# Reading a minibinder's interface with a Streptomyces HD domain protein

The starting design is a 63-residue minibinder with three helices. Its first two helices and the loop between them lie against a largely helical surface of the target, an HD domain-containing protein from Streptomyces.

Target sequence: MDELTVDWAMHVAEAELHAALPRRWVHCMGVARRAAALGQISGENADLLVAAATLHDVGYAPRLATTGFHPLDGARFLRDEHGADERLVRLVANHVGSPLTGRPMEMFSYR

Starting binder sequence: MTEDEDDIVNRLLKEFQALIKFAKGAGMSSKDIEKIVEEFIKEFRDFTDDEEEARRLFRALLR

Backbone model:
Amino acid sequence: MDELTVDWAMHVAEAELHAALPRRWVHCMGVARRAAALGQISGENADLLVAAATLHDVGYAPRLATTGFHPLDGARFLRDEHGADERLVRLVANHVGSPLTGRPMEMFSYR
Amino acid sequence: MTEDEDDIVNRLLKEFQALIKFAKGAGMSSKDIEKIVEEFIKEFRDFTDDEEEARRLFRALLR
Repeated sequence: MDELTVDWAMHVAEAELHAALPRRWVHCMGVARRAAALGQISGENADLLVAAATLHDVGYAPRLATTGFHPLDGARFLRDEHGADERLVRLVANHVGSPLTGRPMEMFSYR
Repeated sequence: MTEDEDDIVNRLLKEFQALIKFAKGAGMSSKDIEKIVEEFIKEFRDFTDDEEEARRLFRALLR
């Protein structure tokens, strides 16, 4: 069973993040919304990208944080507890490598 | 002072970076990734006239 539906991903992310880590949940929903808007470009990858965006930080959830490395914690949860599609598990496991910039908005000085 | 636009731009950049990472990981072509970049630039233009700076930033994030 290779779970990959958008509804399932949204329910899982809400269950694990919404109350415990609301800012993480909002971030994941924002990325998911962008992924959904790109469905024409994504083609056959559309559900995969939306699910990955939705679930990529799920490993931060207090219930799931076993190693403290959230890509691994999240990926193991998805594989072991949900039987998620292996492509999704791999995307979640490997999503750390792009720095989350702390750079302030002054690099866009449009005011 | 309006800080809402600064917050929106920072959120847009974080969302772009995450989505590009997932698109590359899914094996999407460079052509399709360029289309994603153009969609983000369109949305960013709602917040600034500096399209060339936006293009430089989004291009840098692809690397």

All structures and binding effects here are computed, not measured, and may be mistaken.

On the binder's first helix, Glu15 and Leu19 rest against target Val31 and Arg34, with Leu19 also reaching Ala35. Binder Phe22 sits against target Ala52, Ala53, His56 and His95. Binder Lys21 also meets His95, and the backbone of Gly25 hydrogen-bonds to target Arg90.

In the binder's loop, Met28 lies across target Ile41, Ser42, Asn45 and Leu49. From the second helix, Lys35, Ile36 and Glu39 cover target Leu38 and Ile41 between them. Binder Glu15 and Glu43 both form salt bridges with target Arg34.

Each trial makes one edit to the parent sequence, meaning the best design so far, and is judged against it.

## The third helix and the start of the first

Trial 1. Does L57I, in the third helix, enhance binding to the target?

Prediction: No, binding is essentially unaltered. Binder Leu57 has no lasting contact with the target, and isoleucine only grazes target Phe108. The two side chains match in size and are both hydrophobic, so little changes.

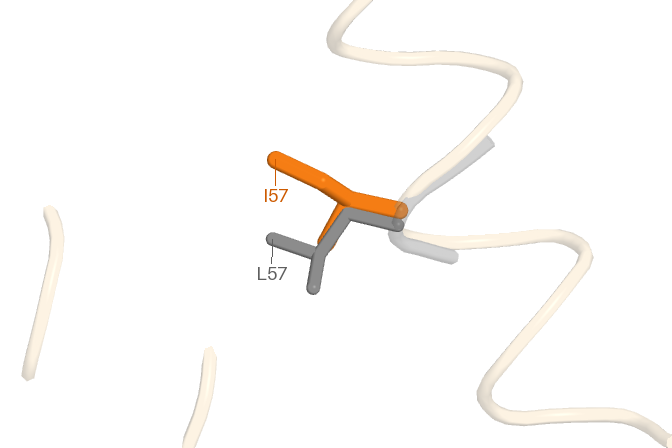
L57I, with the old binder laid onto the new pose, the old side chain gray and the new one orange; target residues, blue in close-ups, are too distant to appear here. Dashes in these pictures mark polar contacts in a single prediction; the text follows the consensus of the predictions, so the two can differ.

Trial 2. Can the E53Q variant out-bind the parent sequence?

Prediction: No, it ties. Neither glutamate nor glutamine at this third-helix position keeps hold of the target, so the negative charge appears dispensable.

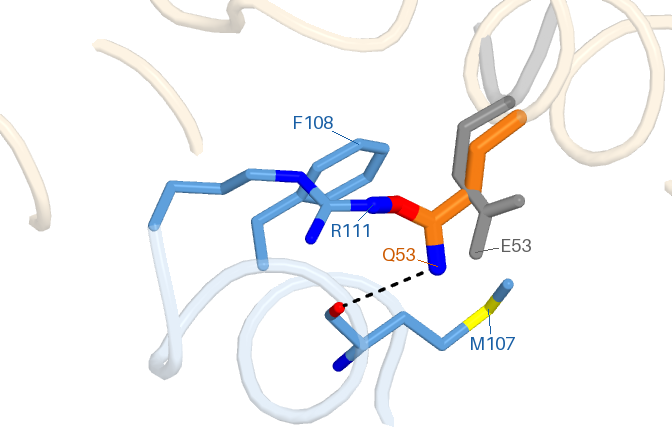
E53Q, shown with target Met107, Phe108 and Arg111.

Trial 3. Is A60Y, near the end of the third helix, worth pursuing for binding?

Prediction: Yes, it binds far better, and it becomes the parent sequence. Neither the small alanine nor the large tyrosine makes a steady contact with the target, so the contacts leave this gain unexplained. An effect on the binder's own packing is possible, but that is conjecture.

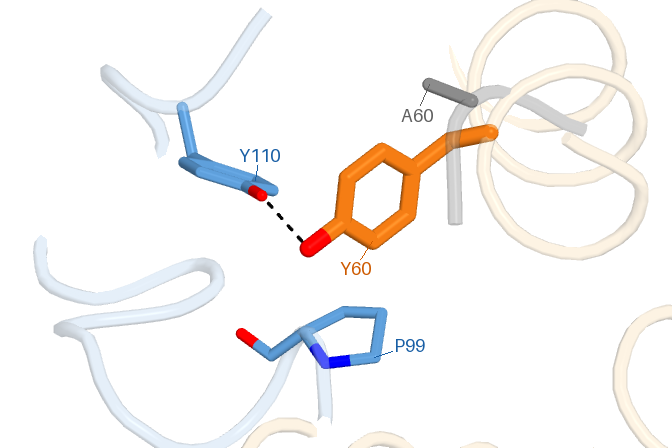
A60Y, shown with target Pro99 and Tyr110.

Trial 4. Does R11K, in the first helix, strengthen binding?

Prediction: No, binding stays about the same. The edit trades one long, positive side chain for another, and neither engages the target consistently.

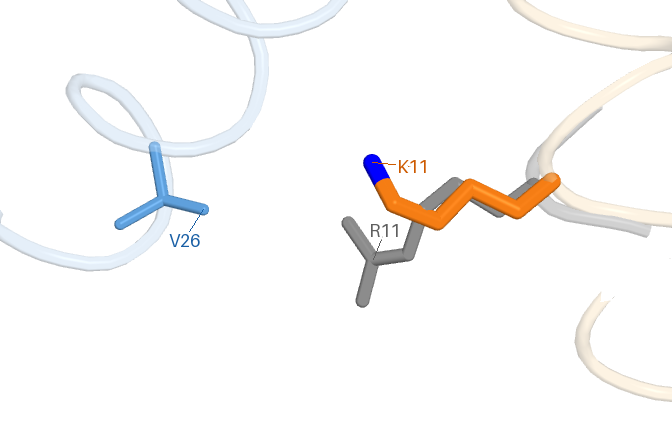
R11K, shown with target Val26.

Trial 5. With Tyr60 now in the binder, can L57I out-bind the parent sequence?

Prediction: No, it falls short. Ile57 settles against target Phe108, which Leu57 does not, but binder Leu19 loses its contact with target Leu49. The peripheral gain may come at the expense of packing in the main interface. An edit that is neutral in one sequence need not be neutral in another.

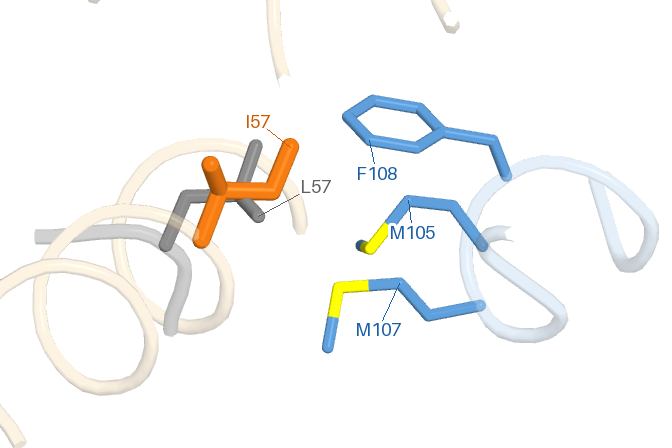
L57I, shown with target Met105, Met107 and Phe108.

## The main face of the first two helices

Trial 6. Is E43S, in the second helix, worth pursuing?

Prediction: No, it binds far worse. Binder Glu43 forms a salt bridge with target Arg34, which the short, uncharged serine can only brush. Binder Leu19 also loses target Leu49, and binder Met28 loses target Asn45. The charge pair probably helps seat the binder as a whole.

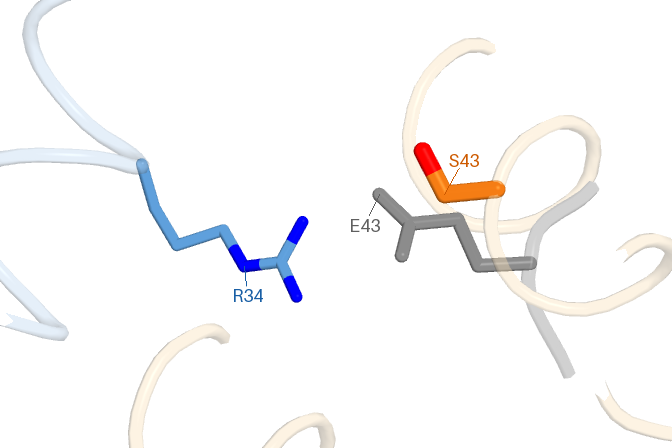
E43S, shown with target Arg34.

Trial 7. Does F22L, in the first helix, enhance binding?

Prediction: Yes, it enhances binding, and Leu22 joins Tyr60 in the parent sequence. Leucine keeps phenylalanine's contacts with target Ala52, Ala53 and His56 but gives up His95. The binder shifts, bringing its Ala26 against target Leu91, while its Met28 leaves target Asn45 and its Glu39 leaves target Leu38.

A plausible reading is that the smaller side chain still fills this site while letting the end of the helix settle more comfortably than a rigid ring does.

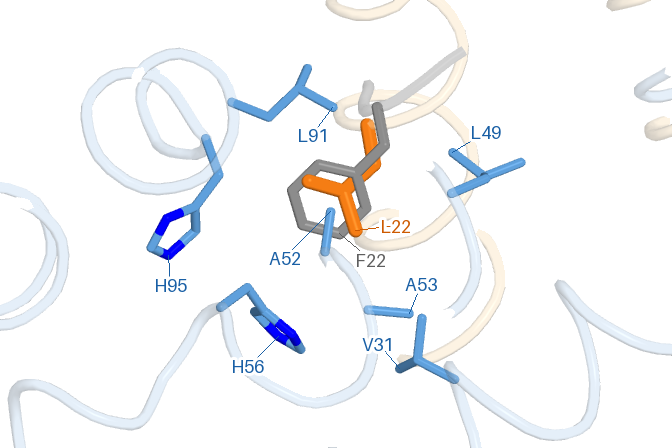
F22L, shown with target residues including Ala52, Ala53, His56, Leu91 and His95.

## Around the rim of the interface

Trial 8. Can the L57V variant out-bind the parent sequence?

Prediction: No, the two are about level. In this parent, binder Leu57 just grazes target Met105, whereas valine rests on target Phe108. As with isoleucine, reaching Phe108 brings no advantage.

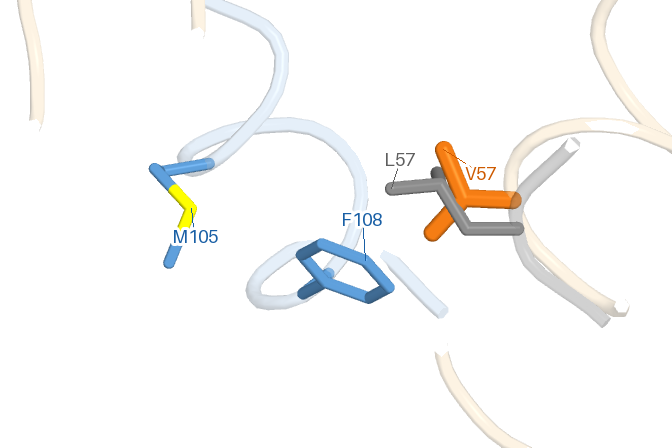
L57V, shown with target Met105 and Phe108.

Trial 9. Is L12D, in the first helix, worth pursuing for binding?

Prediction: No, it binds much worse. Binder Leu12 makes only glancing contact with target Arg34, while aspartate lies against it and forms a salt bridge. However, the binder moves, and its Met28 loses target Ser42.

Aspartate is poor at supporting a helix and cannot replace leucine's hydrophobic packing. It also adds negative charge around an arginine that already has acidic partners. Any of these costs could outweigh the new bridge.

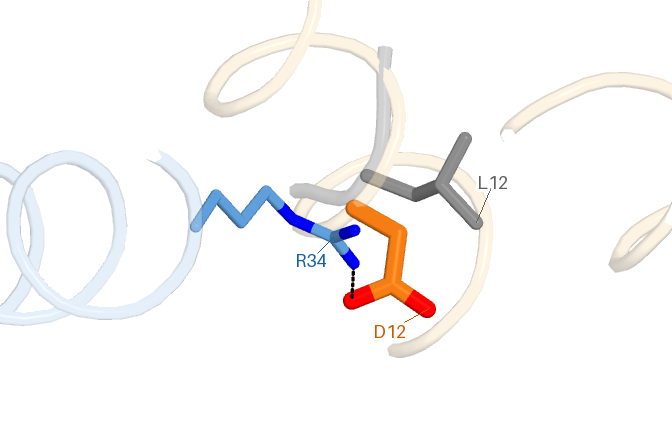
L12D, shown with target Arg34.

Trial 10. Does L57M improve binding to the target?

Prediction: No, it reduces binding. The faint contact between binder Leu57 and target Met105 disappears, and the flexible methionine finds no steady partner. So small a change in contacts does not readily account for the decline.

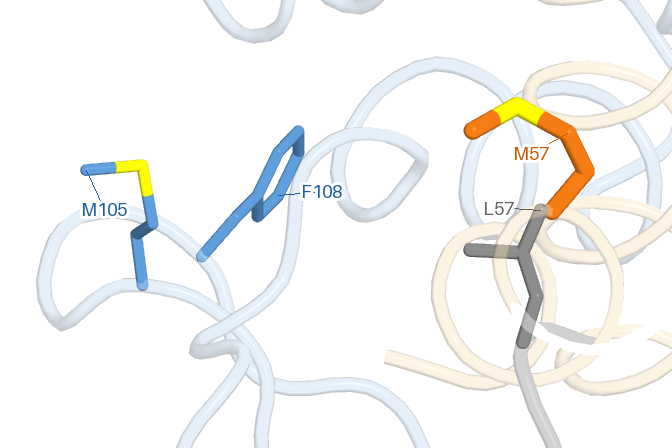
L57M, shown with target Met105 and Phe108.

Trial 11. Can D7E, early in the first helix, give an edge over the parent sequence?

Prediction: No, it ties. Glutamate carries the same charge on a slightly longer side chain, and like aspartate it makes no persistent contact with the target.

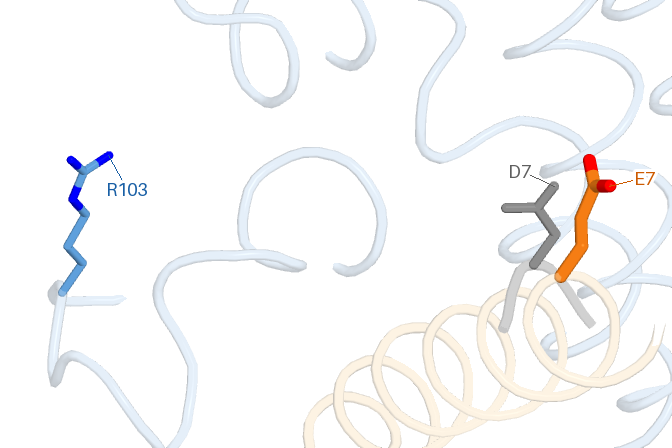
D7E, shown with target Arg103.

## The second helix at target Leu38 and Ile41

Trial 12. Is the I36Y variant worth pursuing?

Prediction: No, it binds far worse. In the parent, binder Ile36 rests on target Leu38. Tyrosine keeps that contact, reaches Ile41 and hydrogen-bonds to Arg34, but the binder shifts and its Met28 slides from target Ile41 to Leu38. The ring is probably too bulky for this spot, gaining its own contacts by displacing the packing around it.

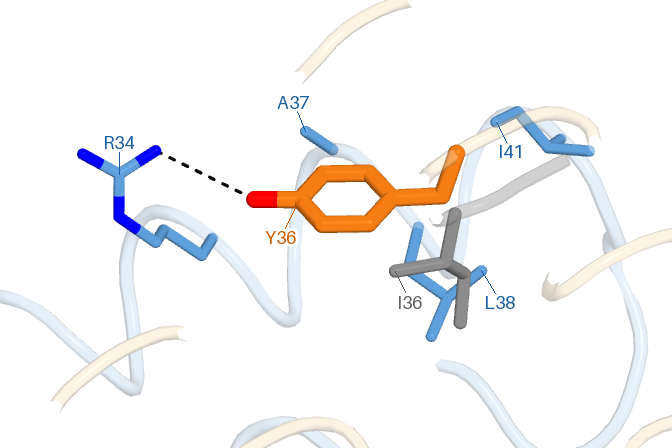
I36Y, shown with target Arg34, Ala37, Leu38 and Ile41.

Trial 13. Does K35E enhance binding?

Prediction: No, binding is about the same. Lysine and glutamate both lie against target Ile41. Since reversing the charge matters so little, the contact probably relies on the hydrocarbon stretch that both side chains share.

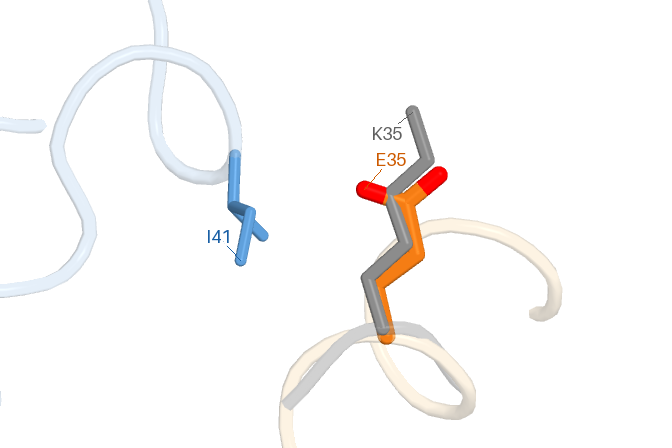
K35E, shown with target Ile41.

## Along the first helix

Trial 14. Can the N10K variant out-bind the parent sequence?

Prediction: Yes, it can, and Lys10 is carried forward with Leu22 and Tyr60. Binder Asn10 lightly brushes target Met105, while lysine has no steady target contact, and the binder's placement shifts. No new interaction explains the gain. Lysine favors helices more than asparagine does and could complement this acidic stretch of the binder, so a steadier helix is one possibility.

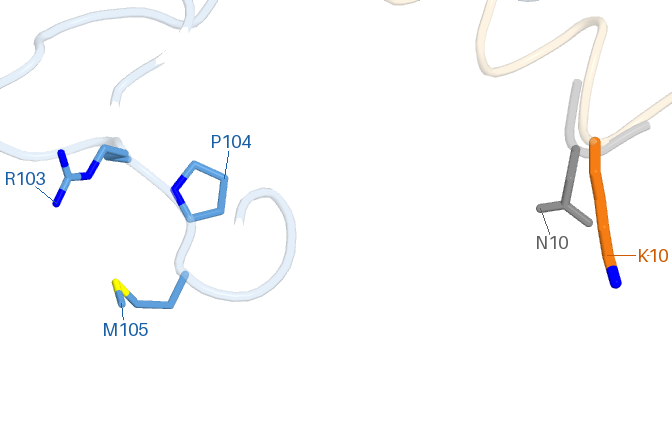
N10K, shown with target Arg103, Pro104 and Met105.

Trial 15. Is L22F, which restores the starting residue, worth pursuing?

Prediction: No, it binds far worse. Phenylalanine adds target His95 to leucine's contacts with Ala52, Ala53 and His56. The binder moves, its Met28 regaining target Asn45 and its Glu39 regaining target Leu38, while its Ala26 comes away from target Leu91.

This mirrors trial 7. In both directions the modelled preference is for leucine, with Ala26 on Leu91, even though phenylalanine touches more of the target.

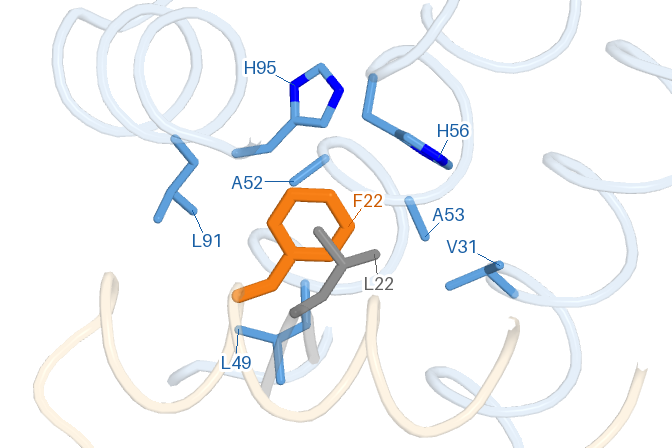
L22F, shown with target residues including Ala52, Ala53, His56, Leu91 and His95.

Trial 16. Does L13F strengthen binding to the target?

Prediction: No, binding is much as before. Neither leucine nor the larger phenylalanine holds a contact with the target, so the extra hydrophobic surface apparently goes unused.

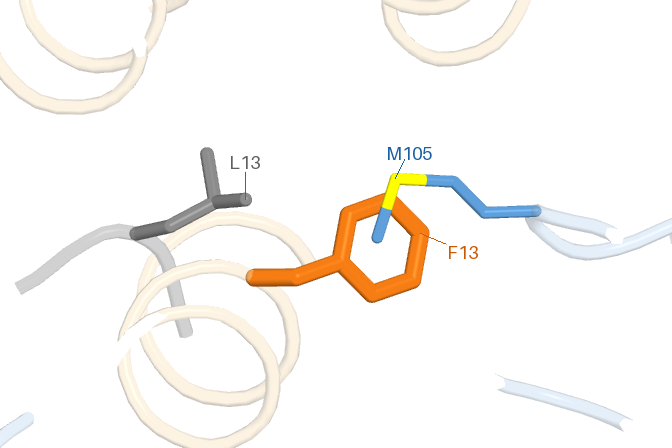
L13F, shown with target Met105.

Trial 17. Can the K21S variant outdo the parent sequence?

Prediction: No, it ties. Binder Lys21 now only skims target His95, whereas serine hydrogen-bonds to that residue's backbone. Such a bond may do little more than replace one with water.

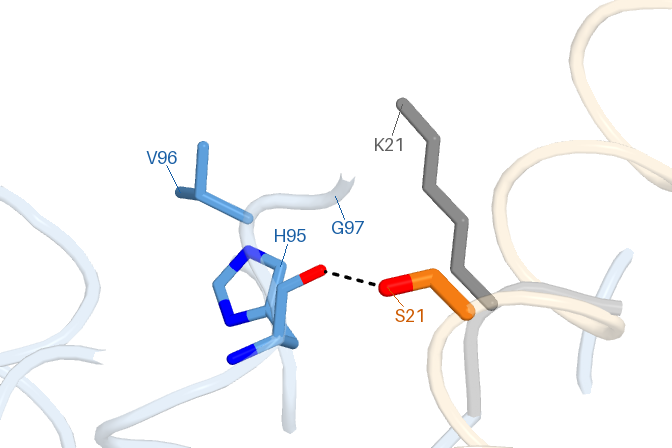
K21S, shown with target His95, Val96 and Gly97.

## What the target asks of a binder

The best design comes from trial 14 and carries N10K, F22L and A60Y. It is predicted to bind far better than the starting design, and its interface is modelled with confidence.

Final binder sequence: MTEDEDDIVKRLLKEFQALIKLAKGAGMSSKDIEKIVEEFIKEFRDFTDDEEEARRLFRYLLR

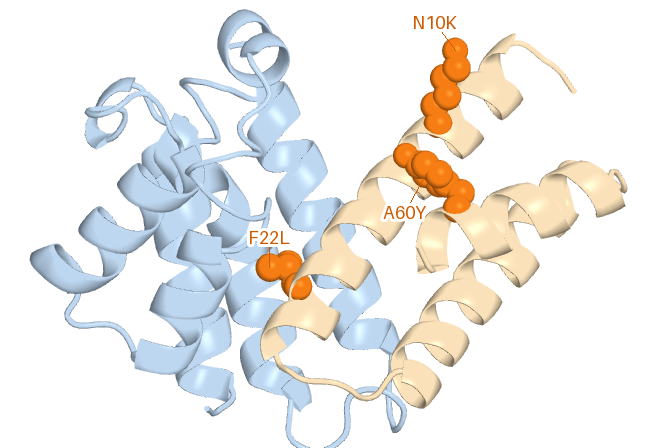
The final complex, with the target pale blue, the binder pale orange and the side chains that differ from the start as orange spheres.

The predictions favor acidic partners for target Arg34. Binder Glu43 supplies one and Glu15 another, with Glu15 also bridging to target Arg33 and resting on Gly30 and Val31. Of these two positions only 43 is tested, and serine is a poor substitute there.

They also favor hydrophobic side chains of moderate size. Binder Leu22 suits target Ala52, Ala53 and His56, with Ala26 on Leu91, and binder Ile36 suits target Leu38 and Ile41. Binder Met28 covers target Ile41 and Ser42, Leu19 meets Arg34, Ala35 and Leu38, Phe16 meets Arg34, and Ala18 meets Val31, though none of these binder residues is varied. Position 35 accepts either lysine or glutamate against target Ile41.

Away from steady contact, the predictions favor Lys10 and Tyr60 for reasons the interface does not reveal, and nothing tried improves on Leu57. They argue against phenylalanine at 22, tyrosine at 36 and aspartate at 12. Each of those adds a local contact while shifting the binder, which suggests that this target rewards a well-seated fit more than an extra interaction.